The target was a DUF3139 domain-containing protein: MKKRTFYTFTMLLVLTATVTGALTYKHSHYDEKQEFSKTIDTYLRESNYQQQILTREIMRDSKMGEYFAEVIFKDEPDNTYEIYEIGKGNFKVYGYKNGVEIINRNEAKYITYQE

The starting antibody Fv, numbered sequentially along each of VH and VL, was: VH: EVQLVQSGAEVKKPGASVKVSCKASGYNFKNSLMYWVRQAPGQGLEWIGEIFPRFDTKNFNEKFKSRATLTVDTSTSTAYLELSSLRSEDTAVYYCARLGEDFYWGQGTLVTVSS VL: DIQMTQSPSSLSASVGDRVTITCKASQNVNSYVAWFQQKPGKAPKGLIRSTTSRQSGVPSRFSGSGSGTDFTLTISSLQPEDFATYYCQQLSANYSTFGQGTKVEIK

Computed backbone of the complex, before any changes:
């Protein structure tokens, strides 16, 4: 076998494996986002919040790499809510105004209690 | 750049129906609330209703609830207002408006109802 | 249903004047009131959302304030391009309504 033919075959195999790996990685992360999106939408519907939504987006926390939903509600348009799944079927909802967390439920009625 | 482009002017007879389209671009159509508003000649703005595309959730001004239908096509990012049983007082410019961080309005669609 | 009543219905003012337009809700609408500017033959343009938040590109002479049932749009120094009709809108959970409009005319 000629040395050039061997290197060409080897480089093609490496290129194919690299492309396959990149596609698998891309599809896996797309699926994670879509699964989280479905989970959040289920939460919003089961909580009867779907009538109250002004905007809703799926975001990724750069520090922890986890997904969260960013939601603005019509009756609290100044407040930005972040919804995290903290266990199977369990959610933690944080409320913010101008980047400052709101702890008082009278000022942010969609936040959840910690326990 | 957010754009809302509406269908052209329409002339209708009393008792007919009209369907106005609003094609959106420059934002996540599925995840933002869409309003429909009208303005009769020389009059103020009148809210018709709203739709949140992701959940197909709708709210209507009671005045229009029996005659107005709001729908969306998320594959074409297009919202539709259908108003049935038209009367001469339905003559107006009809607007779509996207609600989110900033409010954007379509250019308006003149609907004229005359014998 | 929630009604929004604007005052005044019209006003005449000179360039440089401070203009105040009020909007009163028939019920508590919390803080979500928006303000719009409309010139003849044009679609409305958003000015203020959430009672106080200016939209992108809106000059700082426009400001909003209020809570509950009483809301105000202020133009601190009226400019020639500000002669228009202004509308308030409440955006509560199930229903939205506009005020009847306030026409600002040049004196």
């Amino acid at each position: 076998m000629k040395k050039r033919t061997f290197y060409t075959f080897t480089m093609l195999l490496v290129l194919t494996a690299t492309v396959t790996g990149a596609l698998t990685y891309k599809h896996s992360h797309y699926d994670e986002k879509q699964e989280f999106s479905k989970t959040i939408d289920t939460y919003l519907r089961e909580s009867n919040y779907q009538q109250q939504i002004l905007t809703r987006e799926i975001m990724r926390d750069s520090k922890m790499g986890e997904y969260f939903a960013e939601v603005i509600f019509k009756d609290e348009p100044d407040n930005t809510y972040e919804i995290y799944e903290i266990g199977k079927g369990n959610f933690k909802v944080y409320g913010y105004k101008n980047g400052v967390e709101i702890i008082n439920r009278n000022e942010a009625k969609y936040i959840t209690y910690q326990e | 750049e957010v754009q809302l482009v509406q269908s052209g002017a329409e002339v209708k007879k009393p008792g007919a129906s009209v369907k106005v389209s609003c094609k959106a671009s420059g934002y996540n159509f599925k995840n933002s609330l869409m309003y429909w508003v009208r303005q009769a000649p020389g009059q103020g703005l009148e809210w018709i209703g709203e739709i949140f595309p992701r959940f197909d959730t709708k709210n209507f001004n009671e005045k229009f609830k029996s005659r107005a239908t709001l729908t969306v096509d998320t594959s074409t990012s297009t919202a539709y207002l259908e108003l049935s049983s038209l009367r001469s007082e339905d003559t107006a410019v009809y607007y779509c408006a996207r609600l989110g961080e900033d409010f954007y309005w379509g250019q308006g669609t003149l609907v004229t109802v005359s014998s | 249903d929630i009604q929004m009543t604007q005052s005044p219905s019209s006003l005449s003012a000179s360039v440089g004047d401070r203009v105040t337009i009020t909007c009163k809700a028939s019920q508590n609408v919390n803080s979500y009131v928006a303000w719009f500017q409309q010139k003849p033959g044009k679609a409305p343009k958003g000015l203020i959302r959430s009672t106080t938040s200016r939209q992108s590109g809106v000059p700082s002479r426009f400001s909003g304030s209020g809570s509950g049932t009483d809301f105000t749009l202020t133009i601190s120094s009226l400019q020639p391009e500000d002669f228009a009709t202004y509308y308030c809108q409440q955006l509560s959970a199930n229903y939205s309504t506009f005020g009847q409009g306030t026409k600002v005319e040049i004196k």

All structures and effects described here were computed predictions, and none was measured.

## Round 1: VL S92Y

VL S92Y put a large aromatic ring in CDR-L3, where serine had only grazed target K74. The variant was predicted to bind worse and was dropped. It could not be placed reliably on the target, so crowding by the ring remained only a possible explanation.

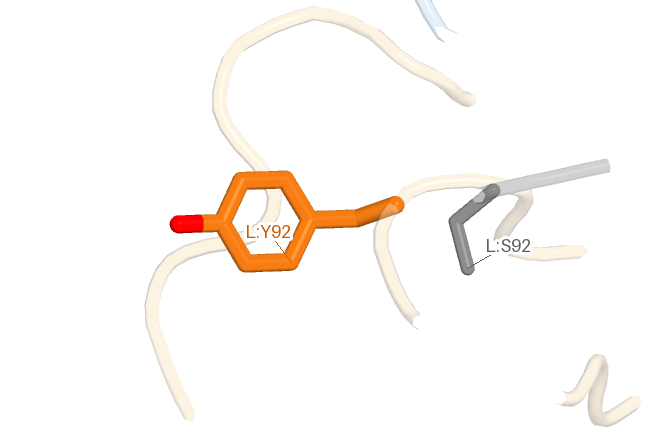
VL S92Y, with the old side chain gray and the new one orange; target residues, blue in these close-ups, are too distant to appear here. Dashes in these pictures mark polar contacts in a single prediction; the discussion ignores those that don't recur across predictions.

## Round 2: VH F55E

VH F55E replaced a CDR-H2 phenylalanine that lay against target D41, L44, R45, Q50 and I53. The change greatly weakened predicted binding and was discarded. No dependable pose emerged. Glutamate probably lacked the broad nonpolar face needed to cover this largely helical patch, and would have brought a like charge near target D41.

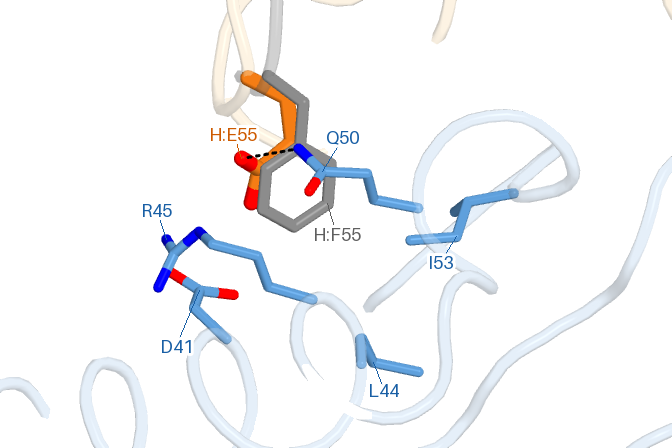
VH F55E beside target D41, L44, R45, Q50 and I53.

## Round 3: VL S92T

VL S92T added a methyl group to the serine skirting target K74. Given this change, binding was expected to be essentially unaltered, and serine stayed. Threonine made the same marginal contact, suggesting room for a small addition. Elsewhere, VH N28 and VH N31 gained hydrogen bonds to target E57, while VH T57 lost its bond to the backbone of target Q50.

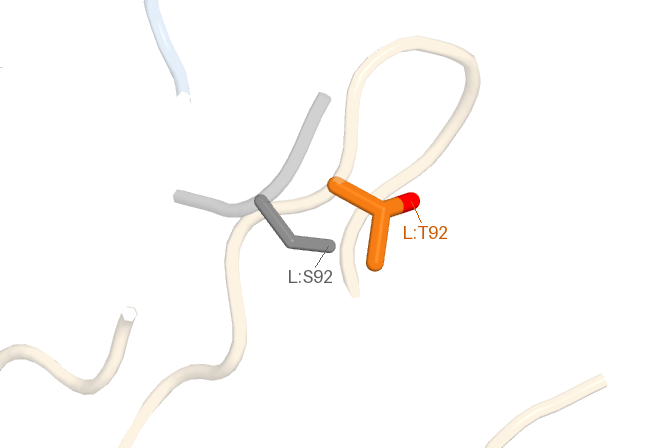
VL S92T, with no target residue near enough to draw.

## Round 4: VH N31I and VH L33W

VH N31I and VH L33W altered CDR-H1 residues that met target R56 and L54, respectively, through packing and backbone-to-backbone hydrogen bonds. The leucine also touched target K74. For this binder, the pair severely hindered predicted binding and was rejected. The pose was uncertain. The new side chains may have disturbed the backbone pairing, but neither could be blamed individually.

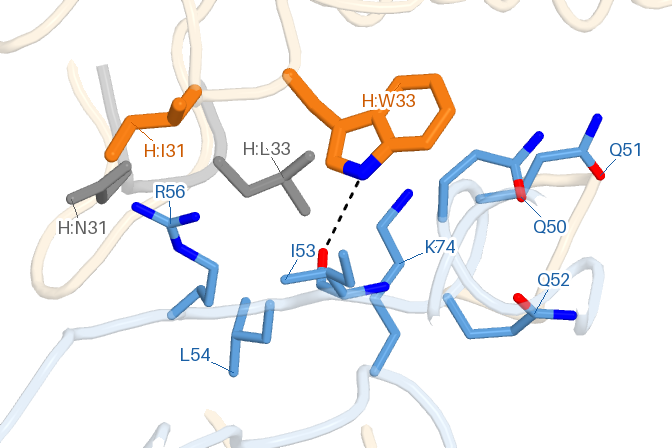
VH N31I and VH L33W with target Q50 to L54, R56 and K74.

## Round 5: VH F55I and VL R49D

VH F55I removed the ring from the patch around target L44, while VL R49D reversed the charge of a framework residue that brushed target P77. The variant was predicted to bind far worse and was dropped. No trustworthy pose was found, and lost aromatic packing, a new acid near target D78, or both could have been responsible.

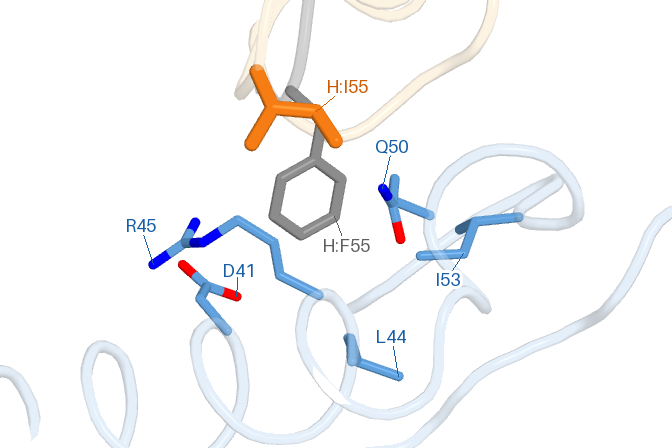
VH F55I laid onto the earlier design's pose, with target D41, L44, R45, Q50 and I53.

## Round 6: VH F52L

VH F52L replaced a CDR-H2 ring resting on target I53. The change left modelled binding about the same and was not adopted. Leucine still reached target I53, suggesting that this contact did not require an aromatic group. VH N31 gained a hydrogen bond to target E57, and VL R49 a salt bridge to target D78, without net benefit.

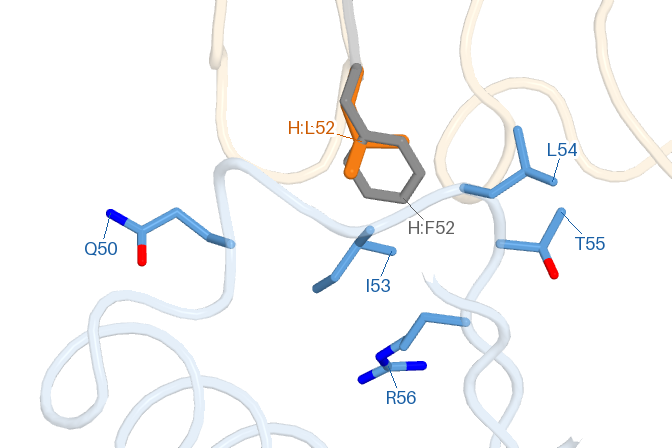
VH F52L near target Q50 and I53 to R56.

## Round 7: VH N31S and VH E50K

VH N31S shortened a residue hydrogen-bonded to the backbone of target R56, and VH E50K reversed the charge of the salt-bridge partner of target K74. Given both changes, binding was expected to be greatly diminished, so the current lead stood. The complex could not be modelled reliably. Repulsion between the lysines was a plausible cause, though its effect could not be separated from the serine's.

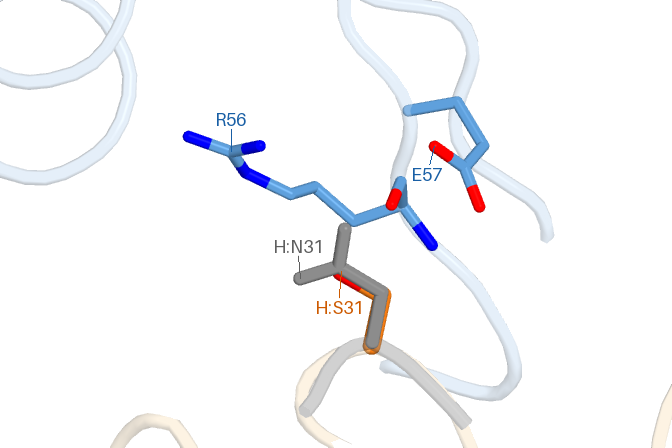
VH N31S laid onto the earlier design's pose, with target R56 and E57.

## Round 8: VH S32F and VL Y32F

VH S32F enlarged a CDR-H1 serine that scarcely reached target L54 and T55, while VL Y32F removed the hydroxyl from a CDR-L1 ring lying on target P77. For this binder, the pair helped predicted binding, and both entered the current lead. VH F32 now rested on target T55, and VL F32 spanned target D75, E76 and P77. Broader packing probably explained the gain, although neither change was tested alone.

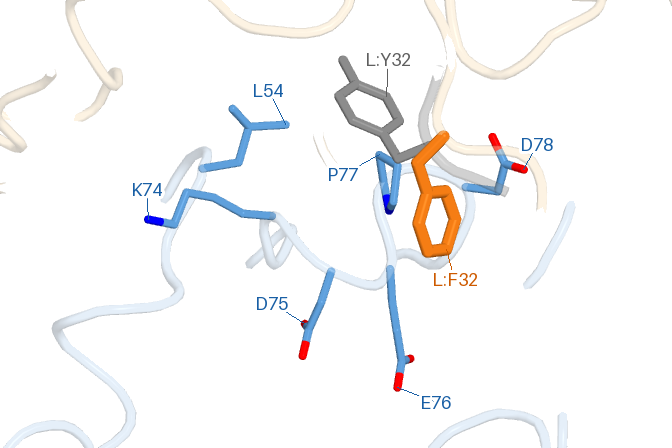
VL Y32F with target L54 and K74 to D78.

## Round 9: VH E101K

VH E101K reversed the charge of a CDR-H3 residue that had no lasting contact with the target. The variant was predicted to bind far better and became the current lead. Lysine lay against target I72, and VL A93 gained contact with target D75. Besides offering its hydrocarbon stem for packing, lysine probably suited nearby target E70 better than glutamate had, although no salt bridge appeared.

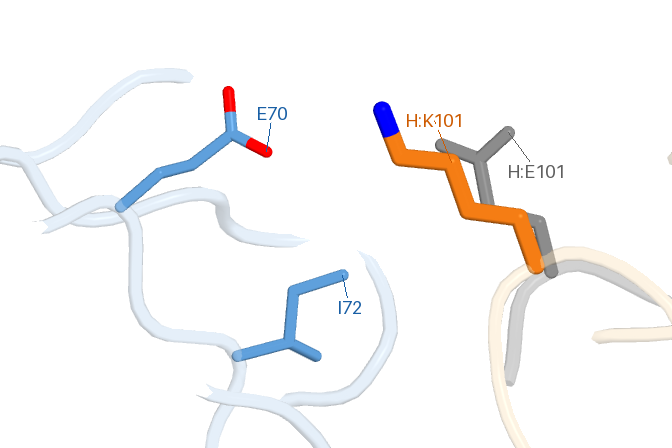
VH E101K beside target E70 and I72.

## Round 10: VH F52V

VH F52V substituted a short, branched side chain for the ring on target I53. The change sharply weakened predicted binding and was discarded. Valine still touched target I53, while VL A93 lost its packing against target D75. These contacts hardly explained so large a loss. Since leucine had been tolerated earlier, valine perhaps filled the space too poorly.

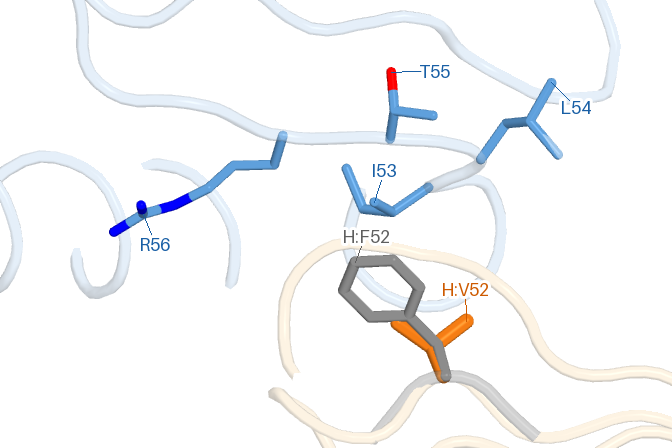
VH F52V near target I53 to R56.

## Round 11: VH L33T

VH L33T placed a smaller, polar residue where leucine had nestled against target L54 and K74. Given this change, binding was expected to be diminished, and leucine stayed. Threonine kept the contacts with target L54 and added hydrogen bonds to the target backbone at I53 and L54, but no longer reached target K74. Among other shifts, VH T57, VL S50 and VL A93 lost hydrogen bonds. The new polar contacts apparently could not repay these losses.

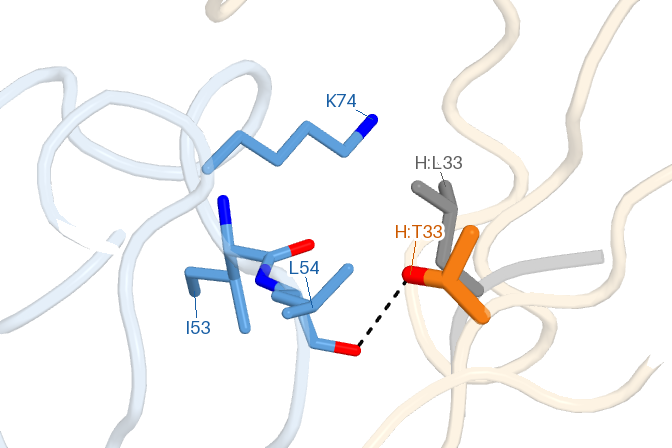
VH L33T with target I53, L54 and K74.

## Round 12: VH R54E

VH R54E replaced a CDR-H2 arginine that formed a salt bridge with target D41 while lying against the like-charged target R56. For this binder, the reversal strongly hindered predicted binding and was rejected. Glutamate bridged to target R56 but now faced a like charge in target D41, and VL A93 lost contact with target D75. The original pairing seemed the more valuable.

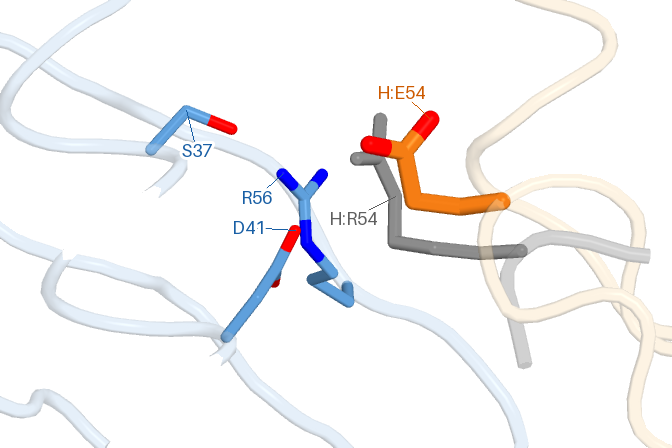
VH R54E with target S37, D41 and R56.

## Round 13: VH N31D

VH N31D introduced a negative charge where asparagine had touched target R56 and hydrogen-bonded to its backbone. The variant was predicted to bind better and became the current lead. Aspartate preserved the packing and backbone pairing, and traded the side-chain hydrogen bond for a salt bridge with target R56. VL R49 also gained a hydrogen bond to the backbone of target P77. The likely advantage was a complementary charge with little alteration in shape.

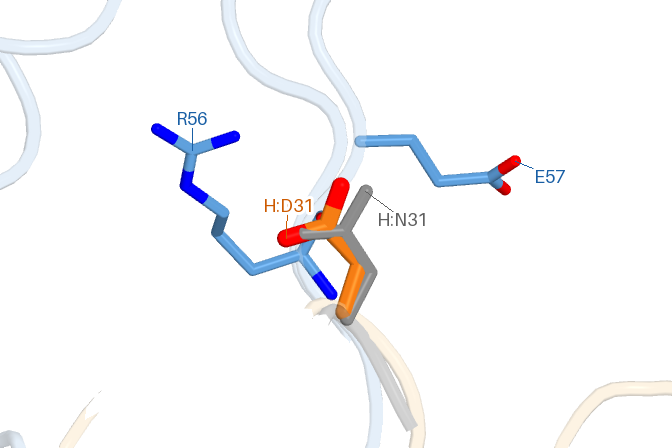
VH N31D beside target R56 and E57.

## Round 14: VH F32L and VH F55L

VH F32L removed the ring lying on target T55 and E57, and VH F55L the ring covering the helical patch. Together they greatly weakened predicted binding, and neither was kept. VH L32 no longer reached target E57, VH L55 lost target L44 and I53, and VH K101 parted from target I72. Reduced packing was the probable cause, with each leucine's share unknown.

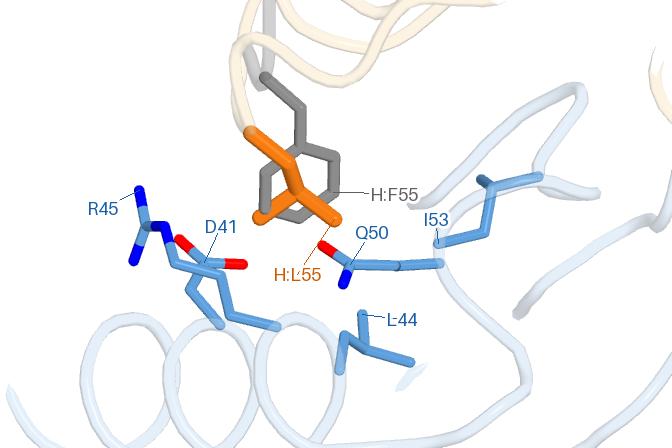
VH F55L with target D41, L44, R45, Q50 and I53.

## Round 15: VH M34L

VH M34L exchanged a CDR-H1 methionine that made no persistent contact with the target. Given this change, binding was expected to be practically unaltered, and methionine stayed. Leucine did not engage the target either, which presumably accounted for the result.

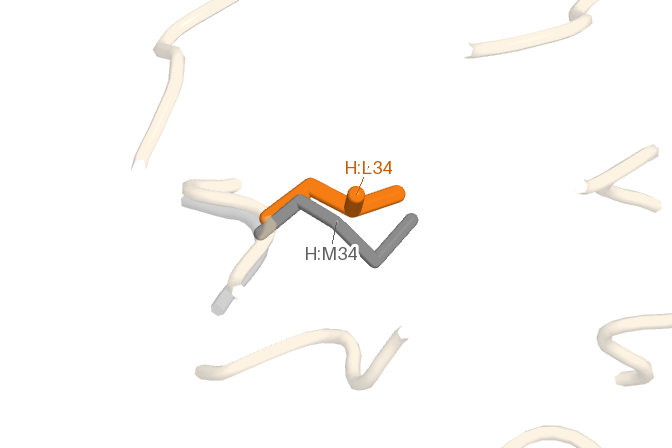
VH M34L, with no target residue close enough to show.

## Round 16: VH F55Q and VL F32Y

VH F55Q replaced the ring on the helical patch with a polar amide, while VL F32Y restored the hydroxyl to the ring spanning target D75 to P77. For this binder, the pair severely hindered predicted binding and was dropped. VL Y32 kept its packing and added a hydrogen bond to the backbone of target D75. VH Q55 touched only target Q50, from which VH T57 disengaged. The contacts pointed toward the glutamine, although its effect was not isolated.

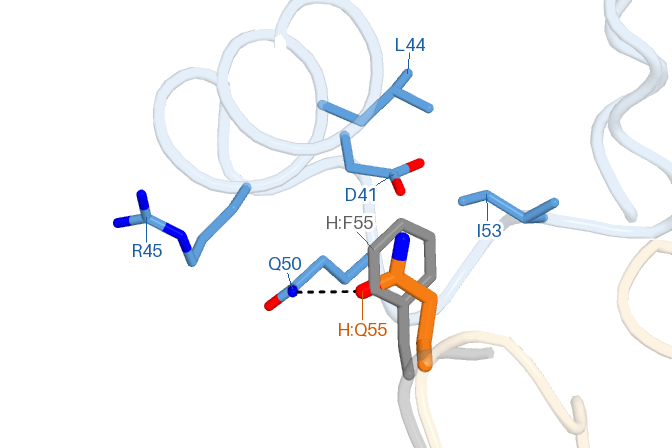
VH F55Q with target D41, L44, R45, Q50 and I53.

## What the predictions favored

The best design combined VH N31D, VH S32F, VH E101K and VL Y32F. Its interface was modelled with confidence, and it was predicted to bind far better than the starting Fv: VH: EVQLVQSGAEVKKPGASVKVSCKASGYNFKDFLMYWVRQAPGQGLEWIGEIFPRFDTKNFNEKFKSRATLTVDTSTSTAYLELSSLRSEDTAVYYCARLGKDFYWGQGTLVTVSS VL: DIQMTQSPSSLSASVGDRVTITCKASQNVNSFVAWFQQKPGKAPKGLIRSTTSRQSGVPSRFSGSGSGTDFTLTISSLQPEDFATYYCQQLSANYSTFGQGTKVEIK

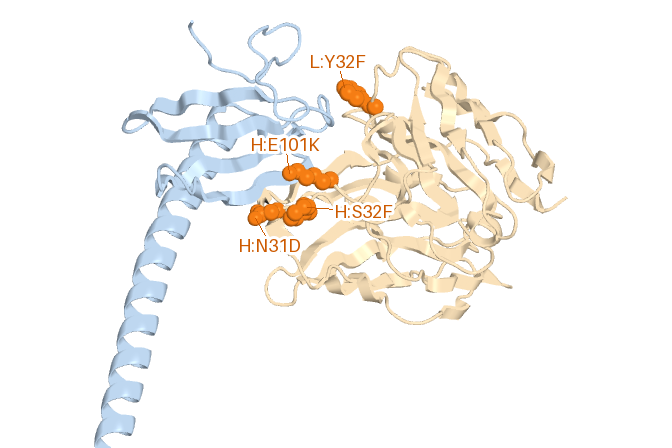
The final complex, with the target pale blue, the binder pale orange and the changed side chains as orange spheres.

The predictions favored a binder that paired its backbone with target R56 and L54 through VH positions 31 and 33, with aspartate preferred at the first and leucine at the second. Around this pairing they favored broad nonpolar side chains: phenylalanine at VH 55 over the helical patch, phenylalanine or leucine at VH 52 against target I53, and phenylalanines, introduced together, at VH 32 and VL 32.

Charge preferences were local. The best arrangement set VH D31 against target R56, VH E50 against target K74, VH R54 against target D41, and VH K101 on target I72 near the acidic E70.

The predictions argued against reversing VH R54, shrinking VH 52 to valine, or placing threonine at VH 33 or tyrosine at VL 92. Every variant that gave up VH F55, alone or alongside another change, was predicted to bind far worse. Extra hydrogen bonds brought no predicted gain in variants that also sacrificed established packing.